# A minibinder against a Caudoviricetes HTH DNA-binding protein

Target sequence: MKPSAVLTPEGLDSLITTQEAAALCGVSAATIRTWANRGYVDTQGVGRRLEPKGRDRQGRNLYLLLDVAKAENATRMRRARRV

Starting binder, 75 residues: MVDVREMLREFKELAERIDSGREAAREIAERYREENGLSEEEERNAYRILELAYAYPEEFSLDDAERFLRRILNQ

Computed backbone of the complex, before any changes:
């Protein structure tokens, strides 16, 4: 069963590569791969993984922008030292 | 320096007027690229953030959109 299309069917505009995710989040590509391979802790303290939702024409994994944004928010909200 | 709050205000207004978040996001991202000399990558990412905020407002708030836009446009 394909993931629900609860969201608008924007196609590739909503799916992004590791490199694009890194740019959007202000982190390294390695950090994105860590979220995908090892996971992160969400805002509720639950372990999650950034799951790929498709592949582009070059075979690279694609992620839902919303899922990437949630990972960024959760890891940012862990309140690592700032300023 | 891009005024991200104004960008978001203009985006919301346009999206409601033309009843299309995708088309409004494209127009606003292109306009701001031209006005501020943004790269193609910055324009594309601004488009994606605006469209996301319109499509999933309960999961990606305007405050989230503002944070992402400030990061990618004003570093």

The target is a helix-turn-helix (HTH) DNA-binding protein from Caudoviricetes. The site has a hydrophobic centre, formed by target I16, L24, L65, L66 and A69, and a charged rim that includes target D13, E20, K70, E72 and R76. The binder faces it with helices 3 and 4 and the loop between them. Residues belong to the binder unless marked as the target's.

All structures here are modelled, and every verdict on binding is a prediction drawn from them, not a measurement.

## Helices 3 and 4 across the site

Variant 1 is R48→I/Y54→H, both in helix 3. R48 lies against target I16 and forms a salt bridge with target E20, while Y54 has no lasting contact. If the pair goes ahead, the starting design is predicted to be the far better binder, so it remains the working design. The variant cannot be placed reliably on the target. Losing the salt bridge may matter, though Y54→H could also disturb the fold.

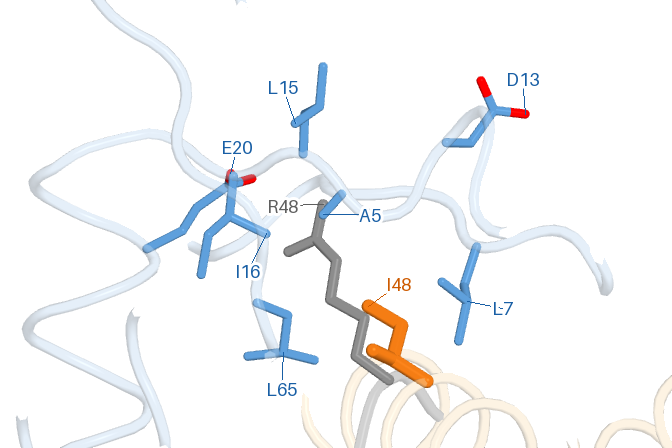
R48→I near target I16 and E20, with the old side chain in gray, the new one in orange and target residues in blue. Here and below, any dashes link polar atoms that lie close in one sampled model; the description keeps to bonds found in a majority of the models.

Variant 2 is I49→S/F68→L. I49 in helix 3 and F68 in helix 4 both meet target L24, and F68 also reaches target A69 and E72. Applied to this binder, the pair is predicted to be severely detrimental. No dependable binding position emerges, plausibly because both substitutions take nonpolar bulk from the centre of the interface.

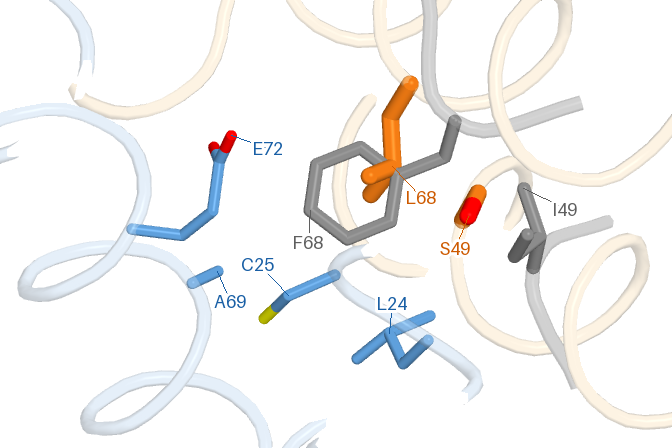
F68→L and I49→S beside target L24, A69 and E72.

Variant 3 is Y47→S/I49→V/R71→E. Y47 in helix 3 grazes target D13, and I49 meets target L24. R71 in helix 4 hydrogen-bonds to the backbone of target C25 and pairs with target E72. With these substitutions, modelled binding appears greatly diminished, and the placement is uncertain. A glutamate facing target E72 would turn attraction into repulsion, but its share of the loss is unknown.

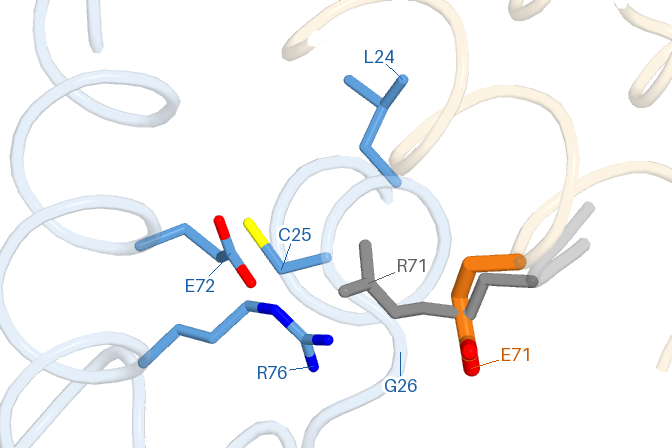
R71→E beside target C25, E72 and R76.

Variant 4 is M1→S/R22→K/N45→L. The terminal M1 has no lasting contact, R22 in helix 2 brushes target E10 and D13, and N45 in helix 3 rests on target L24. For this entry, predicted binding improves, and all three substitutions enter the working design.

S1 and K22 make no persistent contact, while L45 lies against target E20. Leucine may suit the nonpolar stem of that glutamate, although the gain cannot be assigned to it alone. The gain comes despite E41 approaching the like-charged target E20, R48 losing its salt bridge, and R71 losing its hydrogen bond to target C25.

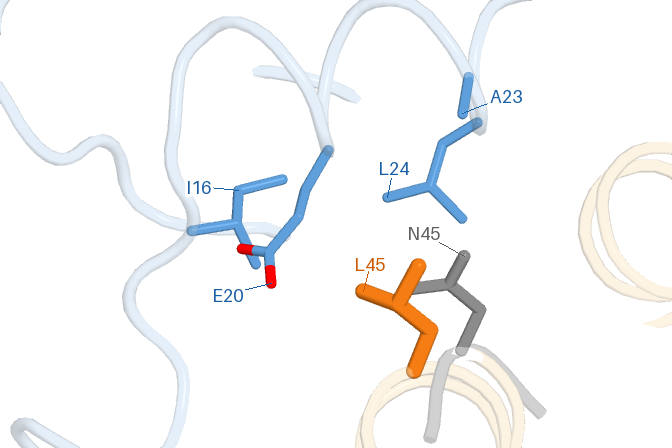
N45→L among target I16, E20, A23 and L24.

## Around target L24 and E72

Variant 5 is I49→Y/R71→I. I49 touches target L24. R71 now hydrogen-bonds to that leucine's backbone, rests on target C25 and pairs with target E72. If these substitutions go ahead, the working design is expected to be much the better binder. The variant finds no convincing position. Isoleucine cannot supply arginine's polar bonds, and tyrosine may be too large for position 49.

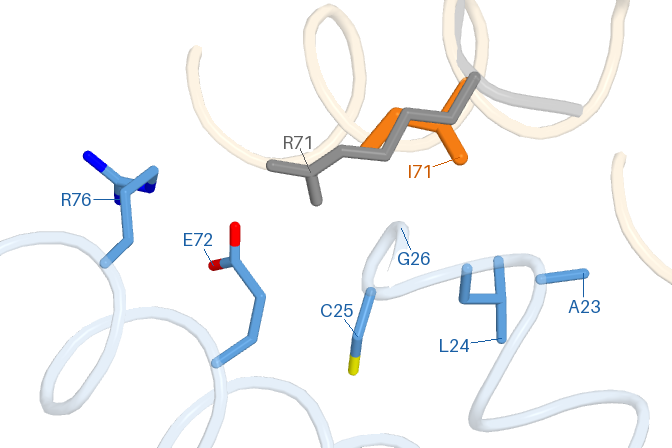
R71→I, overlaid on the earlier design's pose, near target L24, C25 and E72.

Variant 6 is K22→R/I72→F. K22 has no regular partner, and I72 in helix 4 sits against target L24. The pair is predicted to be detrimental to binding. R22 stays unengaged and F72 still meets target L24. Y56 gains target L12 and R71 regains its bond to target C25, but R48 loses target D13 and I49 loses target L24. The larger ring may nudge helix 3 out of register.

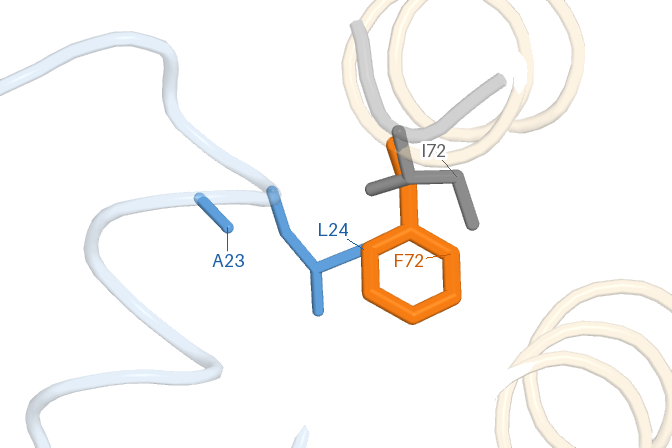
I72→F beside target A23 and L24.

Variant 7 is L45→Q/I49→W, replacing helix 3 residues that touch target E20 and L24, respectively. In their presence, computed binding appears sharply diminished, with no well-defined complex. Tryptophan may crowd the interface, while glutamine gives up some of leucine's nonpolar surface.

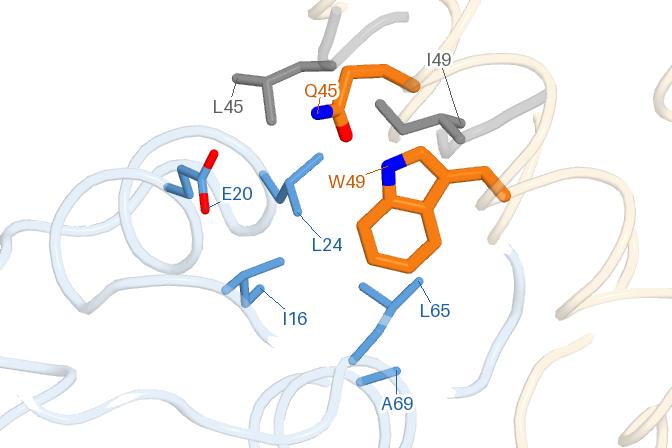
I49→W and L45→Q near target E20, L24 and L65.

Variant 8 is I49→T/R67→E. I49 meets target L24, while R67 in helix 4 pairs with target E72 and lies along target R76 despite their shared charge. Relative to the working design, predicted binding deteriorates badly, and no reliable arrangement is found. Repulsion from target E72 and a more polar residue beside target L24 are both plausible causes.

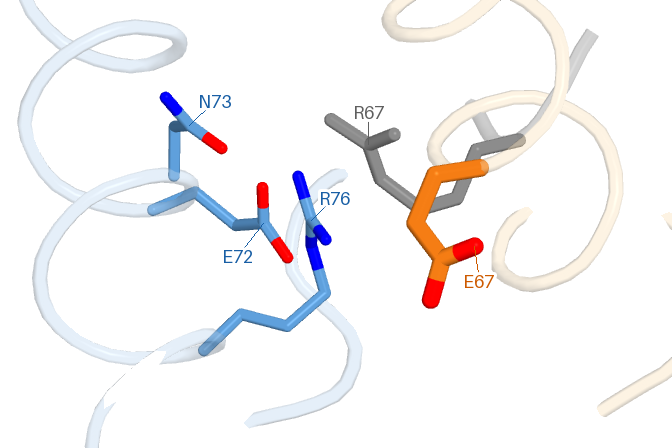
R67→E facing target E72, N73 and R76.

Variant 9 is E16→S/D64→T/I72→L. E16 in helix 1 has no lasting contact, D64 in helix 4 skims target R76, and I72 rests on target L24. If the set goes ahead, the working design is predicted to be roughly matched, and it is not replaced. S16 remains free, T64 grazes target A69, and L72 keeps target L24. F60 gains target L66 as I49 loses target L24. Leucine seems an acceptable stand-in at 72, being similar in size and equally nonpolar.

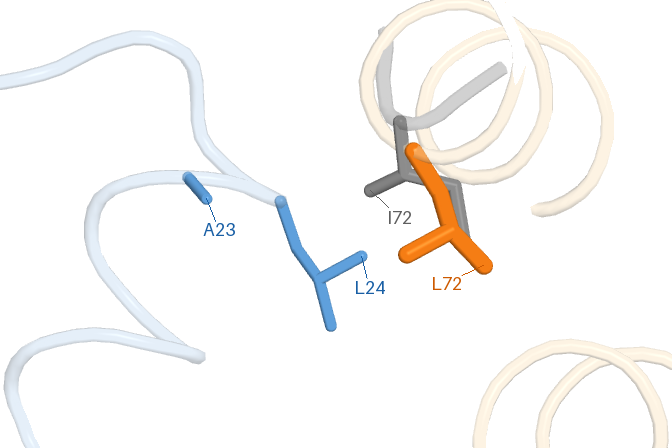
I72→L beside target A23 and L24.

## The connecting loop and its flanking helices

Variant 10 is L45→I/Y56→F/I72→T. The old residues touch target E20, L66 and L24, respectively, with Y56 reaching from the loop. Applied together, the substitutions are predicted to be strongly detrimental. I45 switches to target L24, while F56 and T72 only graze their former partners. The smaller, polar threonine probably covers target L24 poorly, but any of the three could contribute.

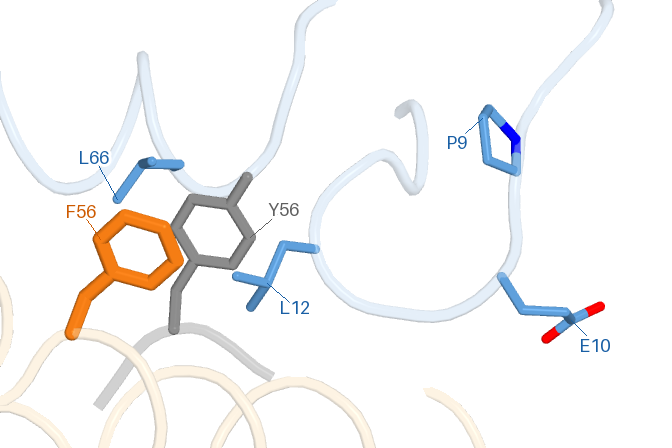
Y56→F near target P9, E10, L12 and L66.

Variant 11 is I49→Y/Y56→E, at positions that meet target L24 and L66. With this pair present, modelled binding appears far weaker, and the binder has no settled position. Tyrosine may again be too bulky, and a carboxylate is a poor partner for the hydrophobic target L66.

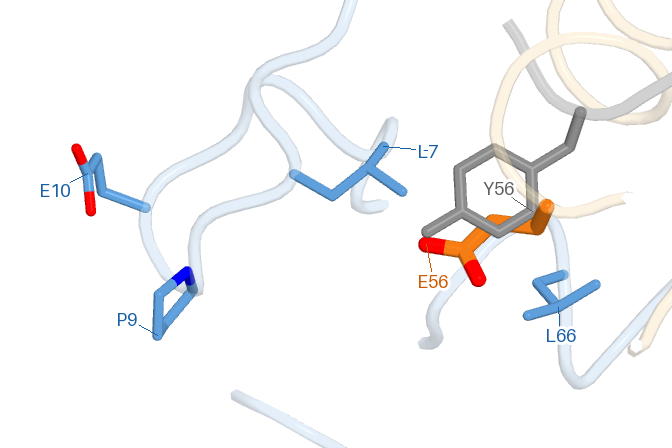
Y56→E near target P9, E10 and L66.

Variant 12 is R48→L/F68→K. R48 here hydrogen-bonds to the backbone of target D13 and L15 and leans on target D13 and S14. F68 nestles among target L24, L65, A69 and E72. For this entry, predicted binding deteriorates steeply.

The binder shifts. L48 meets target I16 and L65, K68 bonds to the backbone of target L24 and pairs with target E72, and L45 moves from target E20 to target A23. The new polar bonds probably fail to repay the loss of the aromatic packing and arginine's backbone bonds.

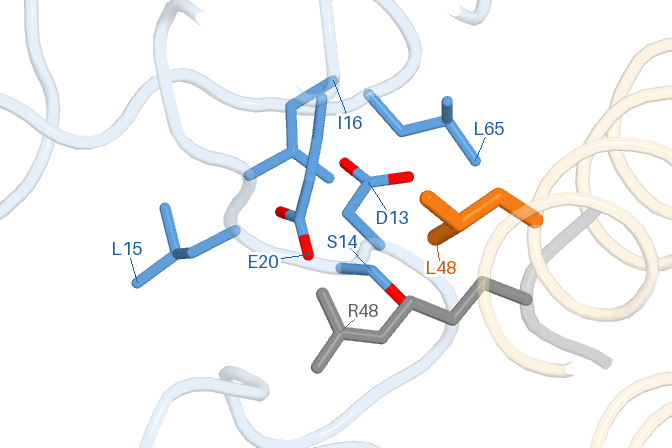
R48→L among target D13, L15, I16 and L65.

Variant 13 is Y56→H/I72→L. Y56 lies against target L66, and I72 against target L24. If the pair goes ahead, the working design is predicted to be outperformed, so both substitutions are carried forward.

H56 only brushes target L66, and L72 holds target L24. In helix 3, R44 gains hydrogen bonds to the backbone of target D13 and L15, and E41 settles against target E20. R48 loses its bond to target D13, and I49 leaves target L24. The benefit may come from this reseating of helix 3, since contacts at the substituted positions do not explain it.

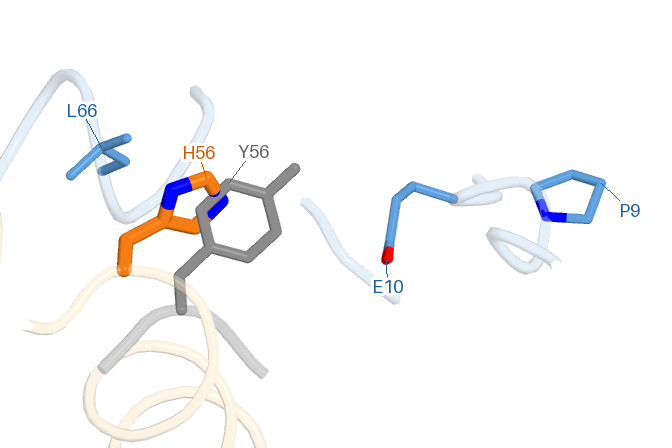
Y56→H near target P9, E10 and L66.

## The charged rim and the hydrophobic centre

Variant 14 is D19→E/R67→K. D19, in the loop after helix 1, has no regular partner. R67 pairs with target E72 and lies along target R76. Applied to the working design, the pair is predicted to be detrimental. E19 stays unengaged, and E41 loses its packing against target E20. K67 keeps neither the salt bridge nor the packing, yet remains near the positive target R76. This suggests that arginine's reach and flat head matter beyond its charge.

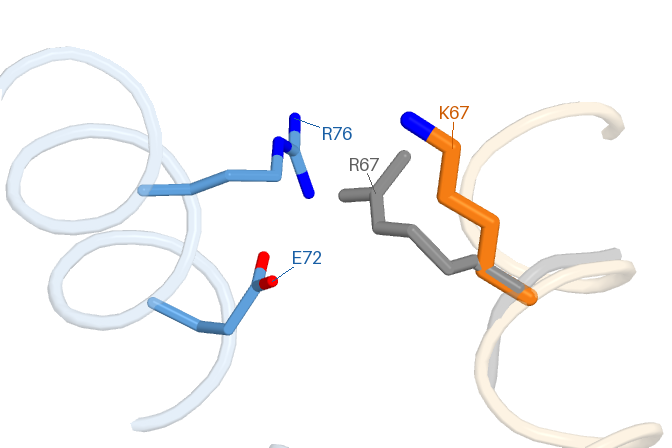
R67→K beside target E72 and R76.

Variant 15 is D19→E/L52→F. D19 has no lasting contact, and L52 in helix 3 sits on target L65 and L66. In the presence of both, computed binding appears greatly diminished. F52 meets target L66 and A69, F68 loses target L65, and E59 loses its salt bridge to target K70. The ring is probably too large for this spot and displaces its neighbours, although D19→E is never tested alone.

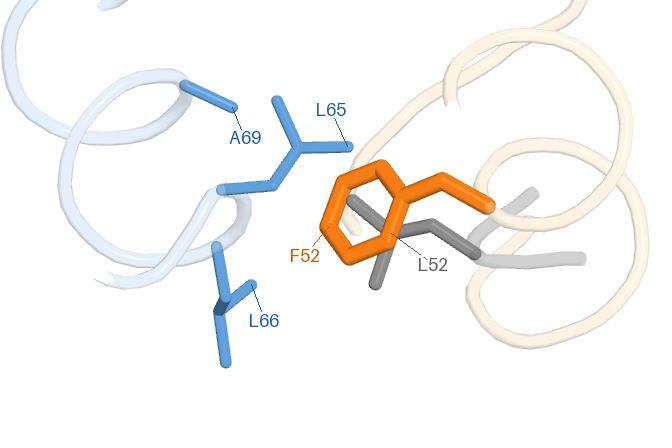
L52→F against target L65, L66 and A69.

Variant 16 is L45→V/D64→E/R71→N. L45 touches target E20, and D64 now pairs with target R76. R71 bonds to the backbone of target L24 and C25 and pairs with target E72. Relative to the working design, predicted binding deteriorates severely.

V45 moves to target L24, E64 rests on target N73, and N71 retains only target L24. Both salt bridges vanish, as do R44's backbone bonds. Asparagine seems too short to span arginine's partners, and keeping the charge at 64 does not preserve its pairing here.

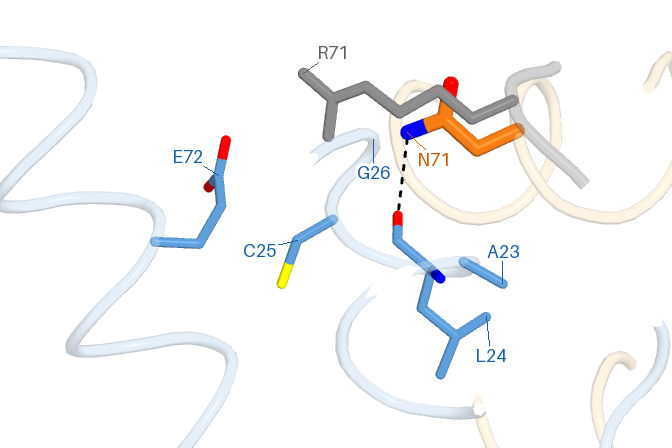
R71→N near target L24, C25 and E72.

Variant 17 is D19→E/E59→K/D64→S. D19 is unengaged, E59 in the connecting loop touches target L66 and pairs with target K70, and D64 pairs with target R76. If the set goes ahead, the working design is expected to be the better binder by far. K59 keeps target L66 but faces the like charge of target K70. S64 loses contact, and R44's backbone bonds disappear. Removing the acidic partners of this basic edge is the likely cost.

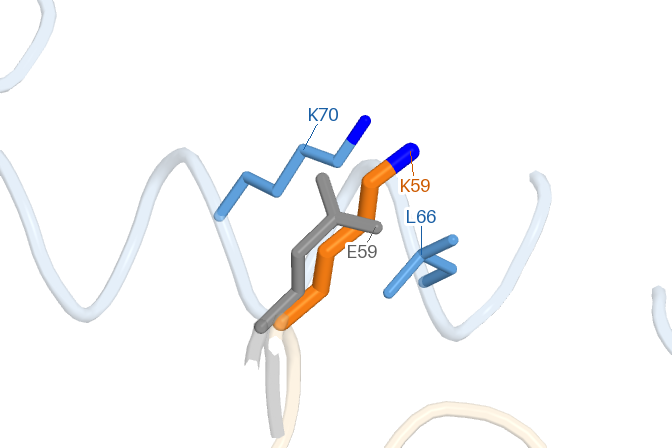
E59→K beside target L66 and K70.

Variant 18 is K22→H/R48→I/F68→V. K22 has no persistent contact, R48 now pairs with target E10 and touches target S14, and F68 fills the space among target L24, L65, A69 and E72. The set is predicted to be highly detrimental and yields no trustworthy complex. Valine probably underfills that space, and isoleucine cannot form a salt bridge.

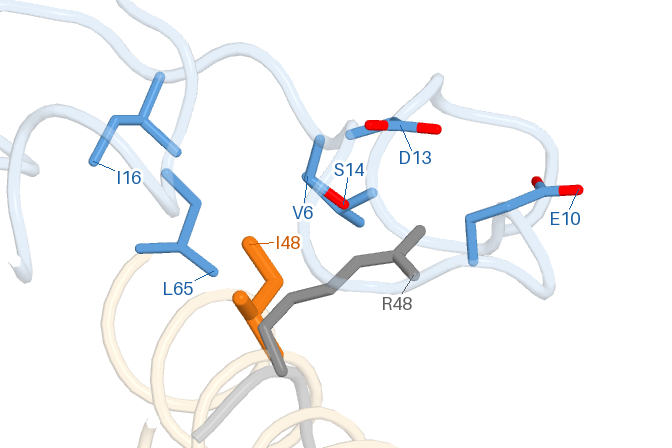
R48→I near target E10, D13 and S14.

Variant 19 is E16→S/E30→K/F68→I. E16 and E30, in helices 1 and 2, lack regular partners, while F68 occupies the hydrophobic centre. With these substitutions, modelled binding appears far weaker, and the placement is unresolved. Loss of the ring is the simplest explanation, though the other changes could affect the fold or overall charge.

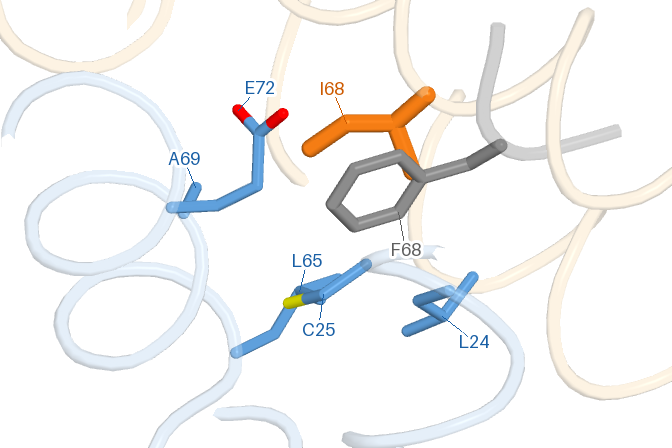
F68→I among target L24, L65, A69 and E72.

## What this target wants from a binder

The best design is variant 13, which carries M1→S/R22→K/N45→L/Y56→H/I72→L. Its interface is modelled with confidence, and it is predicted to bind far better than the start.

Final sequence: SVDVREMLREFKELAERIDSGKEAAREIAERYREENGLSEEEERLAYRILELAYAHPEEFSLDDAERFLRRLLNQ

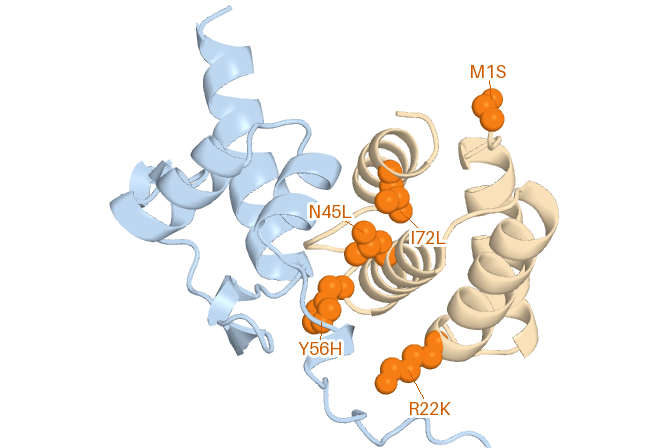
The final complex, with the target in pale blue, the binder in pale orange and side chains that differ from the start as orange spheres.

The predictions favor a closely fitted nonpolar centre: an aromatic F68 among target L24, L65 and A69, leucine at 52 on target L65 and L66, and leucine or isoleucine at 72 on target L24. L45 against target E20 and H56 in the loop each belong to a favored combination.

At the rim, they favor acidic residues at 59 and 64, facing target K70 and R76, and arginines at 67 and 71, facing target E72. R44 and R48 answer target E20 and E10, while R44 and R71 also bond to the target's backbone.

They disfavor reversing or shortening these charged side chains, removing the ring at 68, placing phenylalanine at 52 or 72, and making 72 polar. Isoleucine is the safer choice at 49: every variant replacing it lacks a reliable complex, even though its contact with target L24 is absent from the best design. Because all variants combine substitutions, these preferences for individual positions remain inferences.